Client: The target is UPF0250 protein Pfl01_4965 from Pseudomonas fluorescens: MTDTEVKAPKIEFPQVDYPVKVISDTGVGNKDKIIDIVKKHARINDERVDERQSSNGKYTTIQLHIVATDQDQLYNINSELRATGFVHMVL

The starting antibody Fv, numbered sequentially along its heavy (HC) and light (LC) chains: VH: QVQLVQSGAEVKKPGASVKVSCKASGYTFTDSTIHWVRQAPGQGLEWVGWILPSIDLTFYAQKFRGRVTMTRDTSISTAYMELSRLRSDDTAVYYCARYNILLVFSVLTLDPWGRGTLVTVSS VL: QAVLTQPPSVSGAPGQRVTISCTGSSSLIGGIFRVHWYQQLPGTAPKLLIYENFNRASGVPDRFSGSKSGTSASLAITGLQAEDEADYYCQSYDWDDDVVVFGGGTQLTVL

Predicted complex (target, then binder):
């Protein structure tokens, strides 16, 4: 029914400028840890890293741009980021 | 099956507030954002904002900042949208919708939608 | 501000093919432009029809299809039927401003 209406899309890989947005707790070193995790799986354009905080400063949103090569790469990035305990959503 | 069940129609006077509810079932409520979208009579869809229920993080469209508050109660899987200082041009059907995110695929769709809550603002 | 532009109306006879365009503004041009389509039957909530430019939602007939070229997307409906009479919205996401963007909607009339 409604849960089955959206499946993993058919994406033509590679995607050379694929946005990834990471919502995490604000904290010293959290951005560097996020970037290190993503770099284990993908090339990043270091010149296109954007960062903003929520209005109360508790959460930080980091936007990265990666070369996306396949579905497993994207799943692995998401899985490892979520395993940190301070990442709440990867978009 | 995923469902979003919304509260019933409301009639309000200008200057009042309204709080619309959206009860989710069929999925883990804290895993997805809930979006609010309104539609004035004969008009198109207008995005109001979203809430991430797990951490109570909200984003509001600029037009509604200062008048809208989105909250949730995770114990009953329910999201809320409150709009204050109502004007006649706030008359609309207010929809909630689940942001159906397929993780890092960035599939940023709204599915499913609630049936809508008609809010009428009249003297 | 990001804008998605749709024709206000289109029409067709039963059995014909119609298309509905969705063109992104310059603030969506040059990025990954990904478009979703919703059908809104009279008096009902919108329903997801097409996602990620081409992919049909579950239960959507194959006479509905999506395509994209550059910053322009198109919804095509072949074998037009009376029940296709509805409003159709395209939707994208503005990554710069973190907002959901809807097109203005297209009213499809089946004559």
């Amino acid at each position: 029914m409604t849960d089955t209406e959206v499946k993993a899309p058919k994406i033509e890989f590679p995607q050379v400028d694929y946005p990834v947005k990471v919502i995490s707790d604000t904290g010293v070193g959290n951005k560097d840890k996020i970037i290190d995790i993503v770099k284990k799986h993908a090339r990043i354009n270091d010149e296109r890293v954007d960062e903003r905080q929520s209005s109360n400063g508790k959460y930080t949103t980091i936007q990265l741009h990666i070369v996306a090569t396949d579905q497993d790469q994207l799943y692995n990035i998401n899985s490892e980021l979520r395993a940190t305990g301070f990442v709440h959503m990867v978009l | 099956q995923v469902q979003l069940v919304q509260s019933g129609a409301e009639v309000k006077k200008p200057g009042a507030s309204v709080k619309v509810s959206c009860k989710a079932s069929g999925y883990t409520f804290t895993d997805s954002t809930i979006h609010w979208v309104r539609q004035a009579p004969g008009q198109g869809l207008e995005w109001v904002g979203w809430i991430l229920p797990s951490i109570d993080l909200t984003f509001y469209a600029q037009k509604f900042r200062g008048r809208v508050t989105m909250t949730r109660d995770t114990s009953i899987s329910t999201a809320y949208m409150e709009l204050s200082r109502l004007r006649s041009d706030d008359t609309a059907v207010y929809y909630c919708a689940r942001y159906n995110i397929l993780l890092v695929f960035s599939v940023l769709t709204l599915d499913p939608w609630g049936r809508g809550t008609l809010v009428t603002v009249s003297s | 501000q990001a804008v998605l532009t749709q024709p206000p109306s289109v029409s067709g006879a039963p059995g014909q093919r119609v298309t509905i365009s969705c063109t992104g503004s310059s603030s969506l041009i040059g990025g990954i432009f990904r478009v979703h389509w919703y059908q809104q039957l009279p008096g009902t909530a919108p329903k997801l029809l097409i996602y990620e430019n081409f992919n049909r939602a579950s239960g959507v007939p194959d006479r509905f299809s999506g395509s994209k070229s550059g910053t322009s997307a198109s919804l095509a409906i072949t074998g037009l039927q009376a029940e296709d009479e509805a409003d159709y919205y395209c939707q994208s996401y503005d990554w710069d401003d973190d907002v959901v963007v809807f097109g203005g909607g297209t009213q499809l009339t089946v004559l």

Consultant: All structures and binding changes here are computational predictions, not observations.

Client: Is the mutant with HC L108→H, LC I32→G and LC A57→P worse at binding than the start?

Consultant: No, it is predicted to be better, and becomes the incumbent. LC P57 rests against target V6, where alanine only grazed E5, and HC H108 now brushes target L91. LC G32 gives up isoleucine's packing on target D17, Y18 and P19, so that contact seems dispensable.

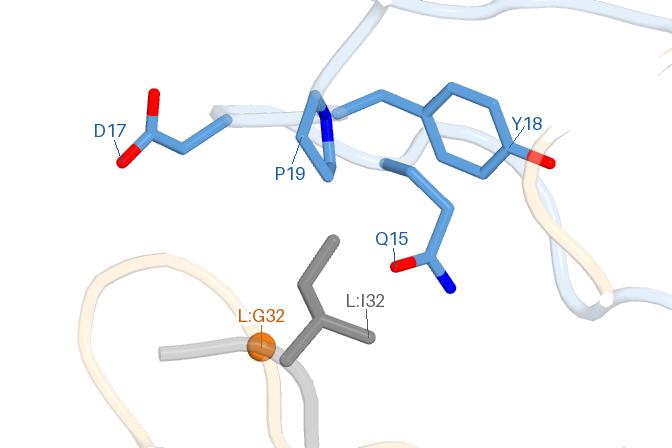
LC I32→G by target Q15, D17, Y18 and P19, with the old side chain gray, the new orange and the target blue. These views use one predicted model apiece and draw its polar contacts as dashes; the text goes by what most predictions agree on, which may be fewer bonds.

Client: Is binding gained or reduced with HC Y99→H, HC F105→G, LC G30→A and LC F54→N?

Consultant: Gained, by prediction, and all four carry forward. In CDR-H3, HC F105 lay against a largely hydrophobic target patch including V20, L74 and L91. Glycine instead forms a backbone-to-backbone hydrogen bond with L91, while HC I101 and L102 gain packing. Shedding the ring may let the loop settle. HC H99 and LC N54 touch the target less than their predecessors, and LC A30 only faintly.

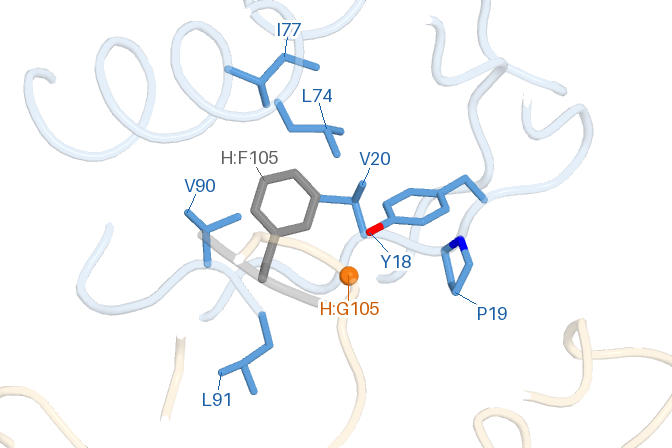
HC F105→G by target Y18, V20, L74 and L91.

Client: Does the mutant with HC W50→I, HC S106→M and LC N55→T gain or lose affinity?

Consultant: It loses a great deal of predicted affinity. HC I50 lacks tryptophan's reach to target L91. LC T55 stays on target P9 but drops asparagine's hydrogen bond to the K10 backbone. Closer packing by HC M106 on target P9 apparently cannot compensate.

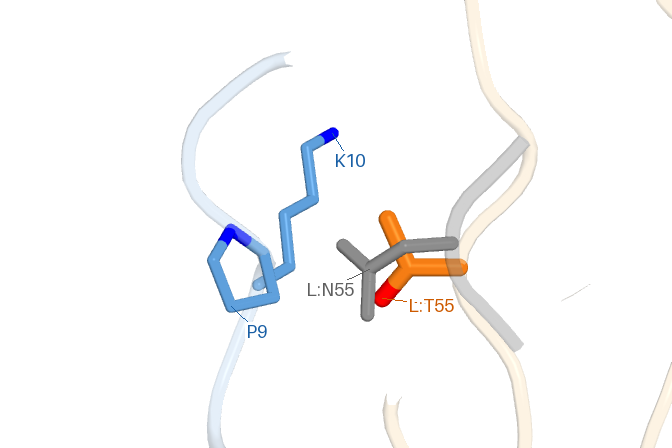
LC N55→T by target P9 and K10.

Client: What do HC V104→P, HC G105→F, LC P57→A and LC W95→F do to the interaction?

Consultant: They loosen it greatly in the model, and the antibody shifts. The restored HC F105 lands on target A8, P9 and I11, without glycine's bond to L91, and LC A57 releases target V6. HC P104 and LC F95 keep most of the earlier contacts.

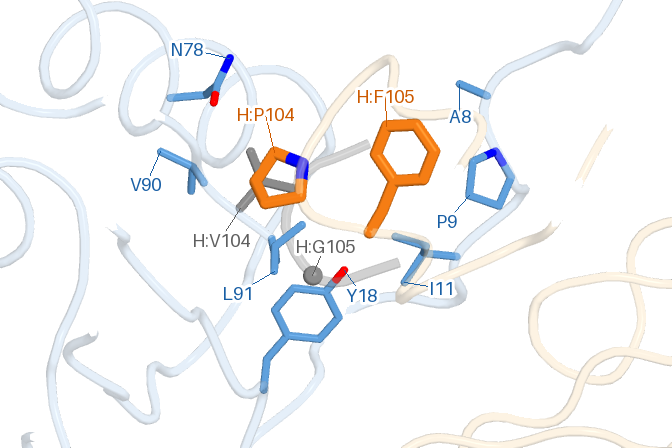
HC V104→P and G105→F by target P9, I11, Y18 and L91.

Client: Better, worse or tie for HC L103→S, HC G105→F and LC W95→F?

Consultant: Predicted far worse, with a shifted pose. HC L103 nestled against target P9, I11, Q71 and L74; the small, polar serine moves to K7 and A8. LC F95 loses target K21. HC F105 keeps the bond to target L91 here, so that bond alone seems insufficient.

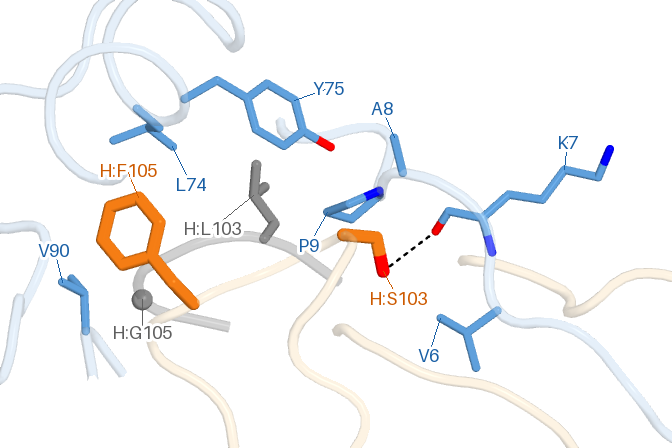
HC L103→S and G105→F by target K7, A8, L74 and V90.

Client: Are LC R34→A, Y51→F and N55→L a help, a hindrance or neither?

Consultant: A large predicted hindrance. LC A34 abandons target Y18 and P19. LC Y51 and N55 bonded to the target backbone at K7 and K10, which their nonpolar replacements' side chains cannot do. The antibody moves, leaving them on target D3 and V6.

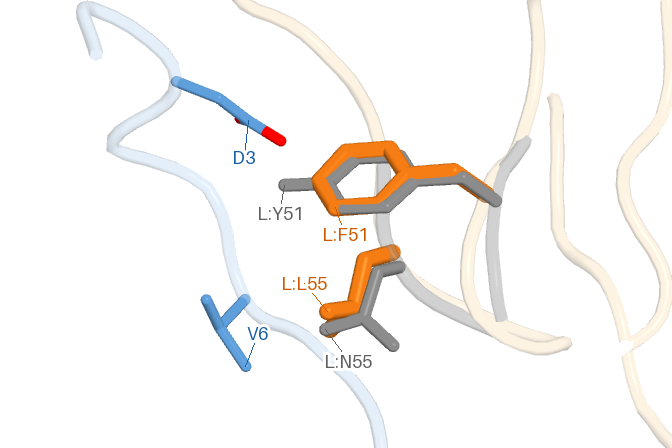
LC Y51→F and N55→L by target D3 and V6, with the old binder overlaid on the new pose.

Client: Is the mutant with HC W50→Y, HC G105→F and LC W95→Y worse than the incumbent?

Consultant: Yes, its computed binding is far worse. The smaller HC Y50 loses target L91, and LC Y95 keeps target P19 but not K21 or Q63. HC F105 forfeits the bond to target L91 and lies around P9 and I11. Again, restoring this ring accompanies a displaced pose.

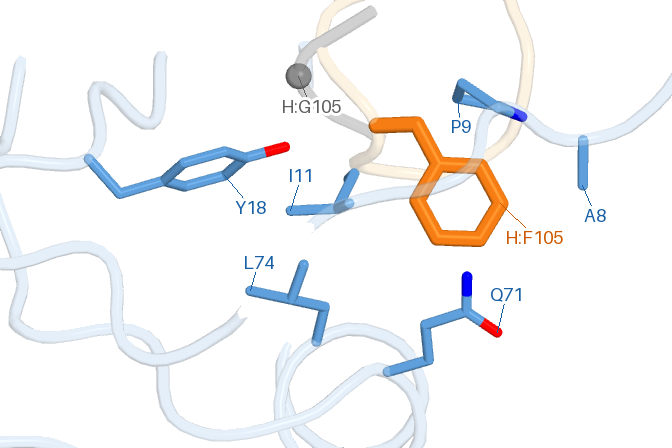
HC G105→F by target P9, I11, Y18 and Q71, with the old binder overlaid on the new pose.

Client: Is binding gained or reduced with HC I101→Y, LC Y51→S and LC P57→N?

Consultant: Reduced, in the prediction. HC Y101 trades target M89 for hydrogen bonds to N78 and the V90 backbone. However, LC S51 loses tyrosine's hold on target V6 and K7, LC N57 leaves V6 too, and HC G105 loses its backbone bond. These losses probably outweigh the gains.

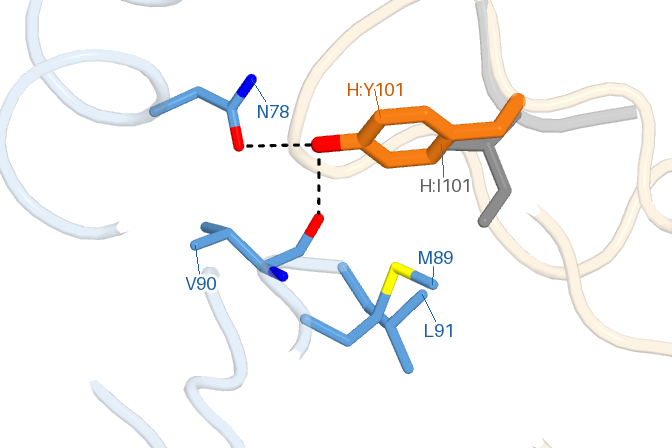
HC I101→Y by target N78, M89, V90 and L91.

Client: Does the mutant with HC I55→N, LC R34→K, LC E52→I and LC N55→W gain or lose affinity?

Consultant: It is expected to lose heavily. HC N55 gains a hydrogen bond to target H88 but leaves Y59. LC K34, though still positive, loses target Y18 and P19. LC I52 and W55 remain against target P9, but the bond to the K10 backbone disappears.

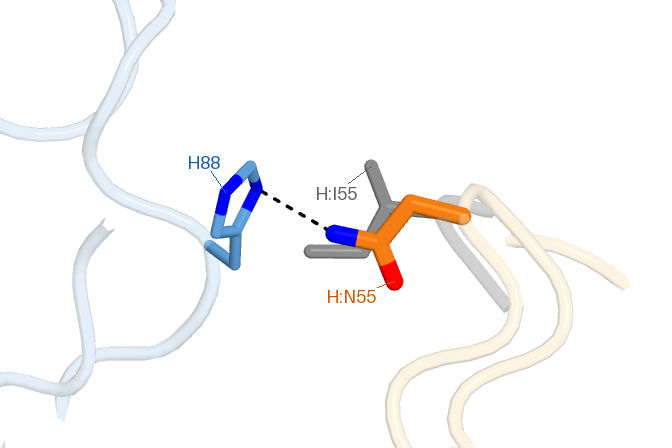
HC I55→N by target H88, with the old binder overlaid on the new pose.

Client: What do HC D31→W, LC N55→A and LC S58→K do to the interaction?

Consultant: They sharply loosen the modelled interaction and alter the pose. LC A55 and K58 lose hydrogen bonds to the target backbone at K10 and E5, respectively. HC W31, despite its bulk, merely skims target R82 and M89.

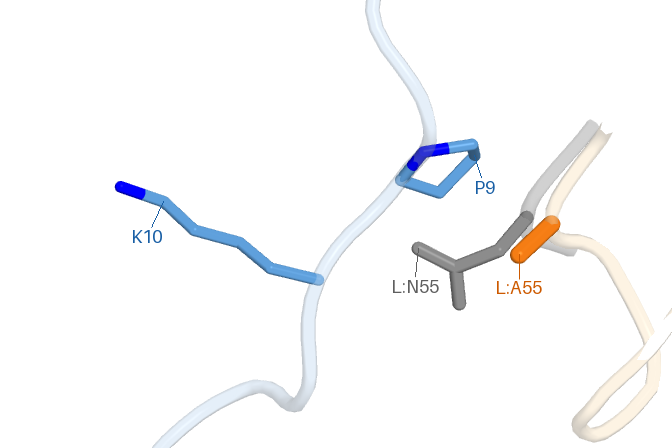
LC N55→A by target P9 and K10.

Client: Better, worse or tie for HC V104→P, LC I29→S and LC W95→F?

Consultant: Slightly better by prediction, making it the incumbent. HC P104 keeps the backbone bond to target Y18 and moves from V20 and V90 toward helix residues L74 and Y75; HC L102 and L103 also reach Y75. Proline may steady the loop. LC F95 loses target K21 but bonds through its backbone to Q63, while LC position 29 stays out of contact. Since HC P104 and LC F95 are tolerated here, their earlier setback together more likely reflects HC G105→F or LC P57→A.

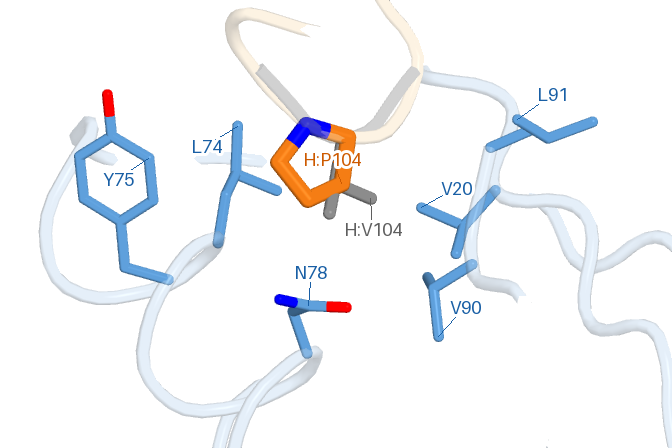
HC V104→P by target V20, L74, Y75 and N78.

Client: Are HC L57→W, I101→F, L103→M and P112→H a help, a hindrance or neither?

Consultant: Neither, really: predicted binding is about level, so the incumbent stays. In a shifted pose, HC W57 adds target S54 and Y59, and HC H112 grazes target T4. HC F101 loses target L91, and HC M103 leaves the target helix for V6, K7 and A8. Gains and losses may cancel.

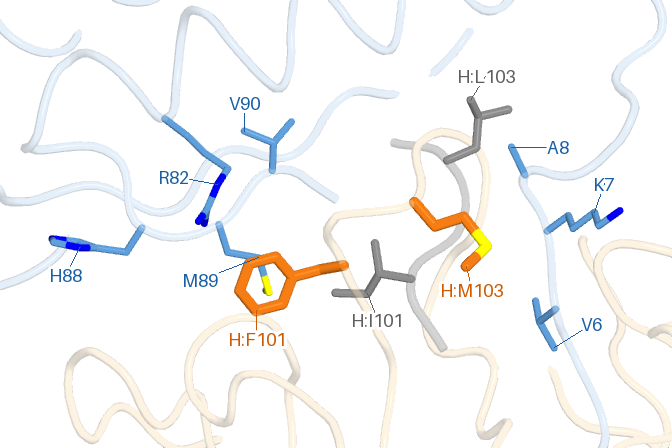
HC L103→M and I101→F by target V6, K7, A8 and M89.

Client: Is the mutant with HC D31→F, HC L52→W, LC Y51→D and LC N54→Y worse than the incumbent?

Consultant: Yes, it is predicted to be worse. The antibody repositions, with HC F31 on target T2 and HC W52 adding target I23 and H88. LC Y54 makes no lasting contact. LC D51 forms a salt bridge with target K10, seemingly a poor substitute for tyrosine's packing and hydrogen bond.

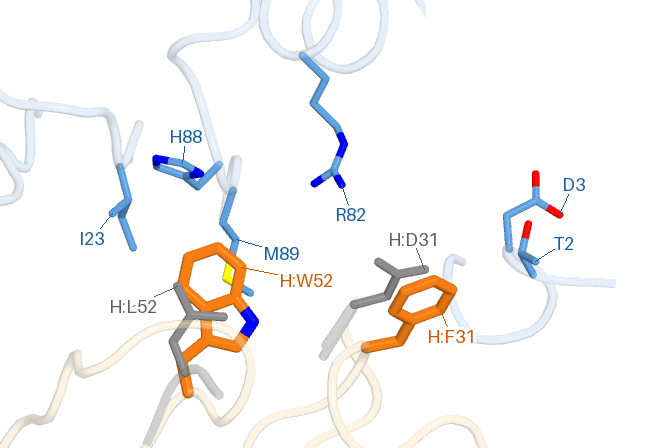
HC L52→W and D31→F by target T2, I23, H88 and M89.

Client: Is binding gained or reduced with HC N100→M, L102→V and P104→M?

Consultant: Reduced, as computed. HC M100 sits closer to target V6, and HC M104 spreads onto target V20, I77 and V90. But HC V102 loses target V6, K7 and the bond to Y75, and HC I101 leaves target M89 and L91. The loop may fit less well overall.

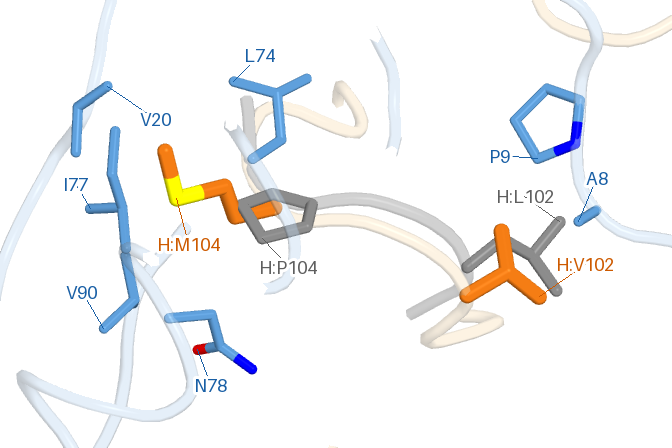
HC P104→M and L102→V by target A8, P9, V20 and L74.

Client: Which design is best overall?

Consultant: The one carrying HC Y99→H, V104→P, F105→G and L108→H, with LC I29→S, G30→A, I32→G, F54→N, A57→P and W95→F. It is predicted to bind far better than the start, with a confidently modelled interface: VH: QVQLVQSGAEVKKPGASVKVSCKASGYTFTDSTIHWVRQAPGQGLEWVGWILPSIDLTFYAQKFRGRVTMTRDTSISTAYMELSRLRSDDTAVYYCARHNILLPGSVHTLDPWGRGTLVTVSS VL: QAVLTQPPSVSGAPGQRVTISCTGSSSLSAGGFRVHWYQQLPGTAPKLLIYENNNRPSGVPDRFSGSKSGTSASLAITGLQAEDEADYYCQSYDFDDDVVVFGGGTQLTVL

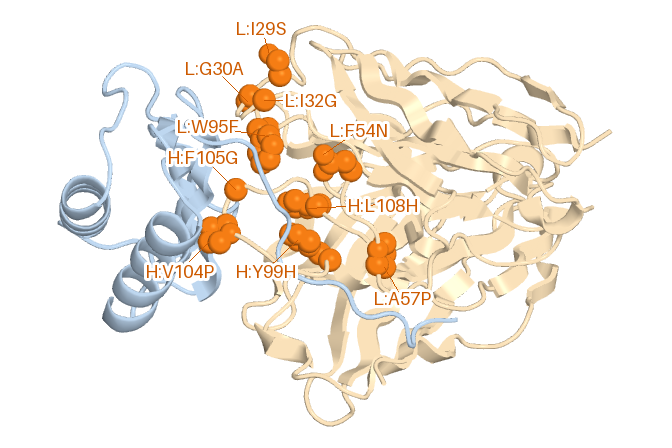
The final complex, with the target pale blue, the binder pale orange and changed side chains as orange spheres.

Client: What does this target want from a binder?

Consultant: Changes always come in groups, so individual roles are inferred. The predictions favor a hydrophobic CDR-H3: HC I101 on target M89 and L91, then HC L102, L103 and P104 against the target's N-terminal loop and helix, followed by glycine at HC 105, bonded to the target's L91 backbone. HC W50, L52, I55 and L57 add nonpolar cover on the target's strands.

They also favor hydrogen bonds from LC Y51, N55 and S58 to the target backbone at K7, K10 and E5, with LC P57 on target V6. Acidic LC D96 and D98, never varied, pair with target R48, K21 and R52.

Avoid phenylalanine at HC 105, serine at HC 103, shrinking HC W50, and replacing those light-chain hydrogen-bonding residues, even for new contacts elsewhere.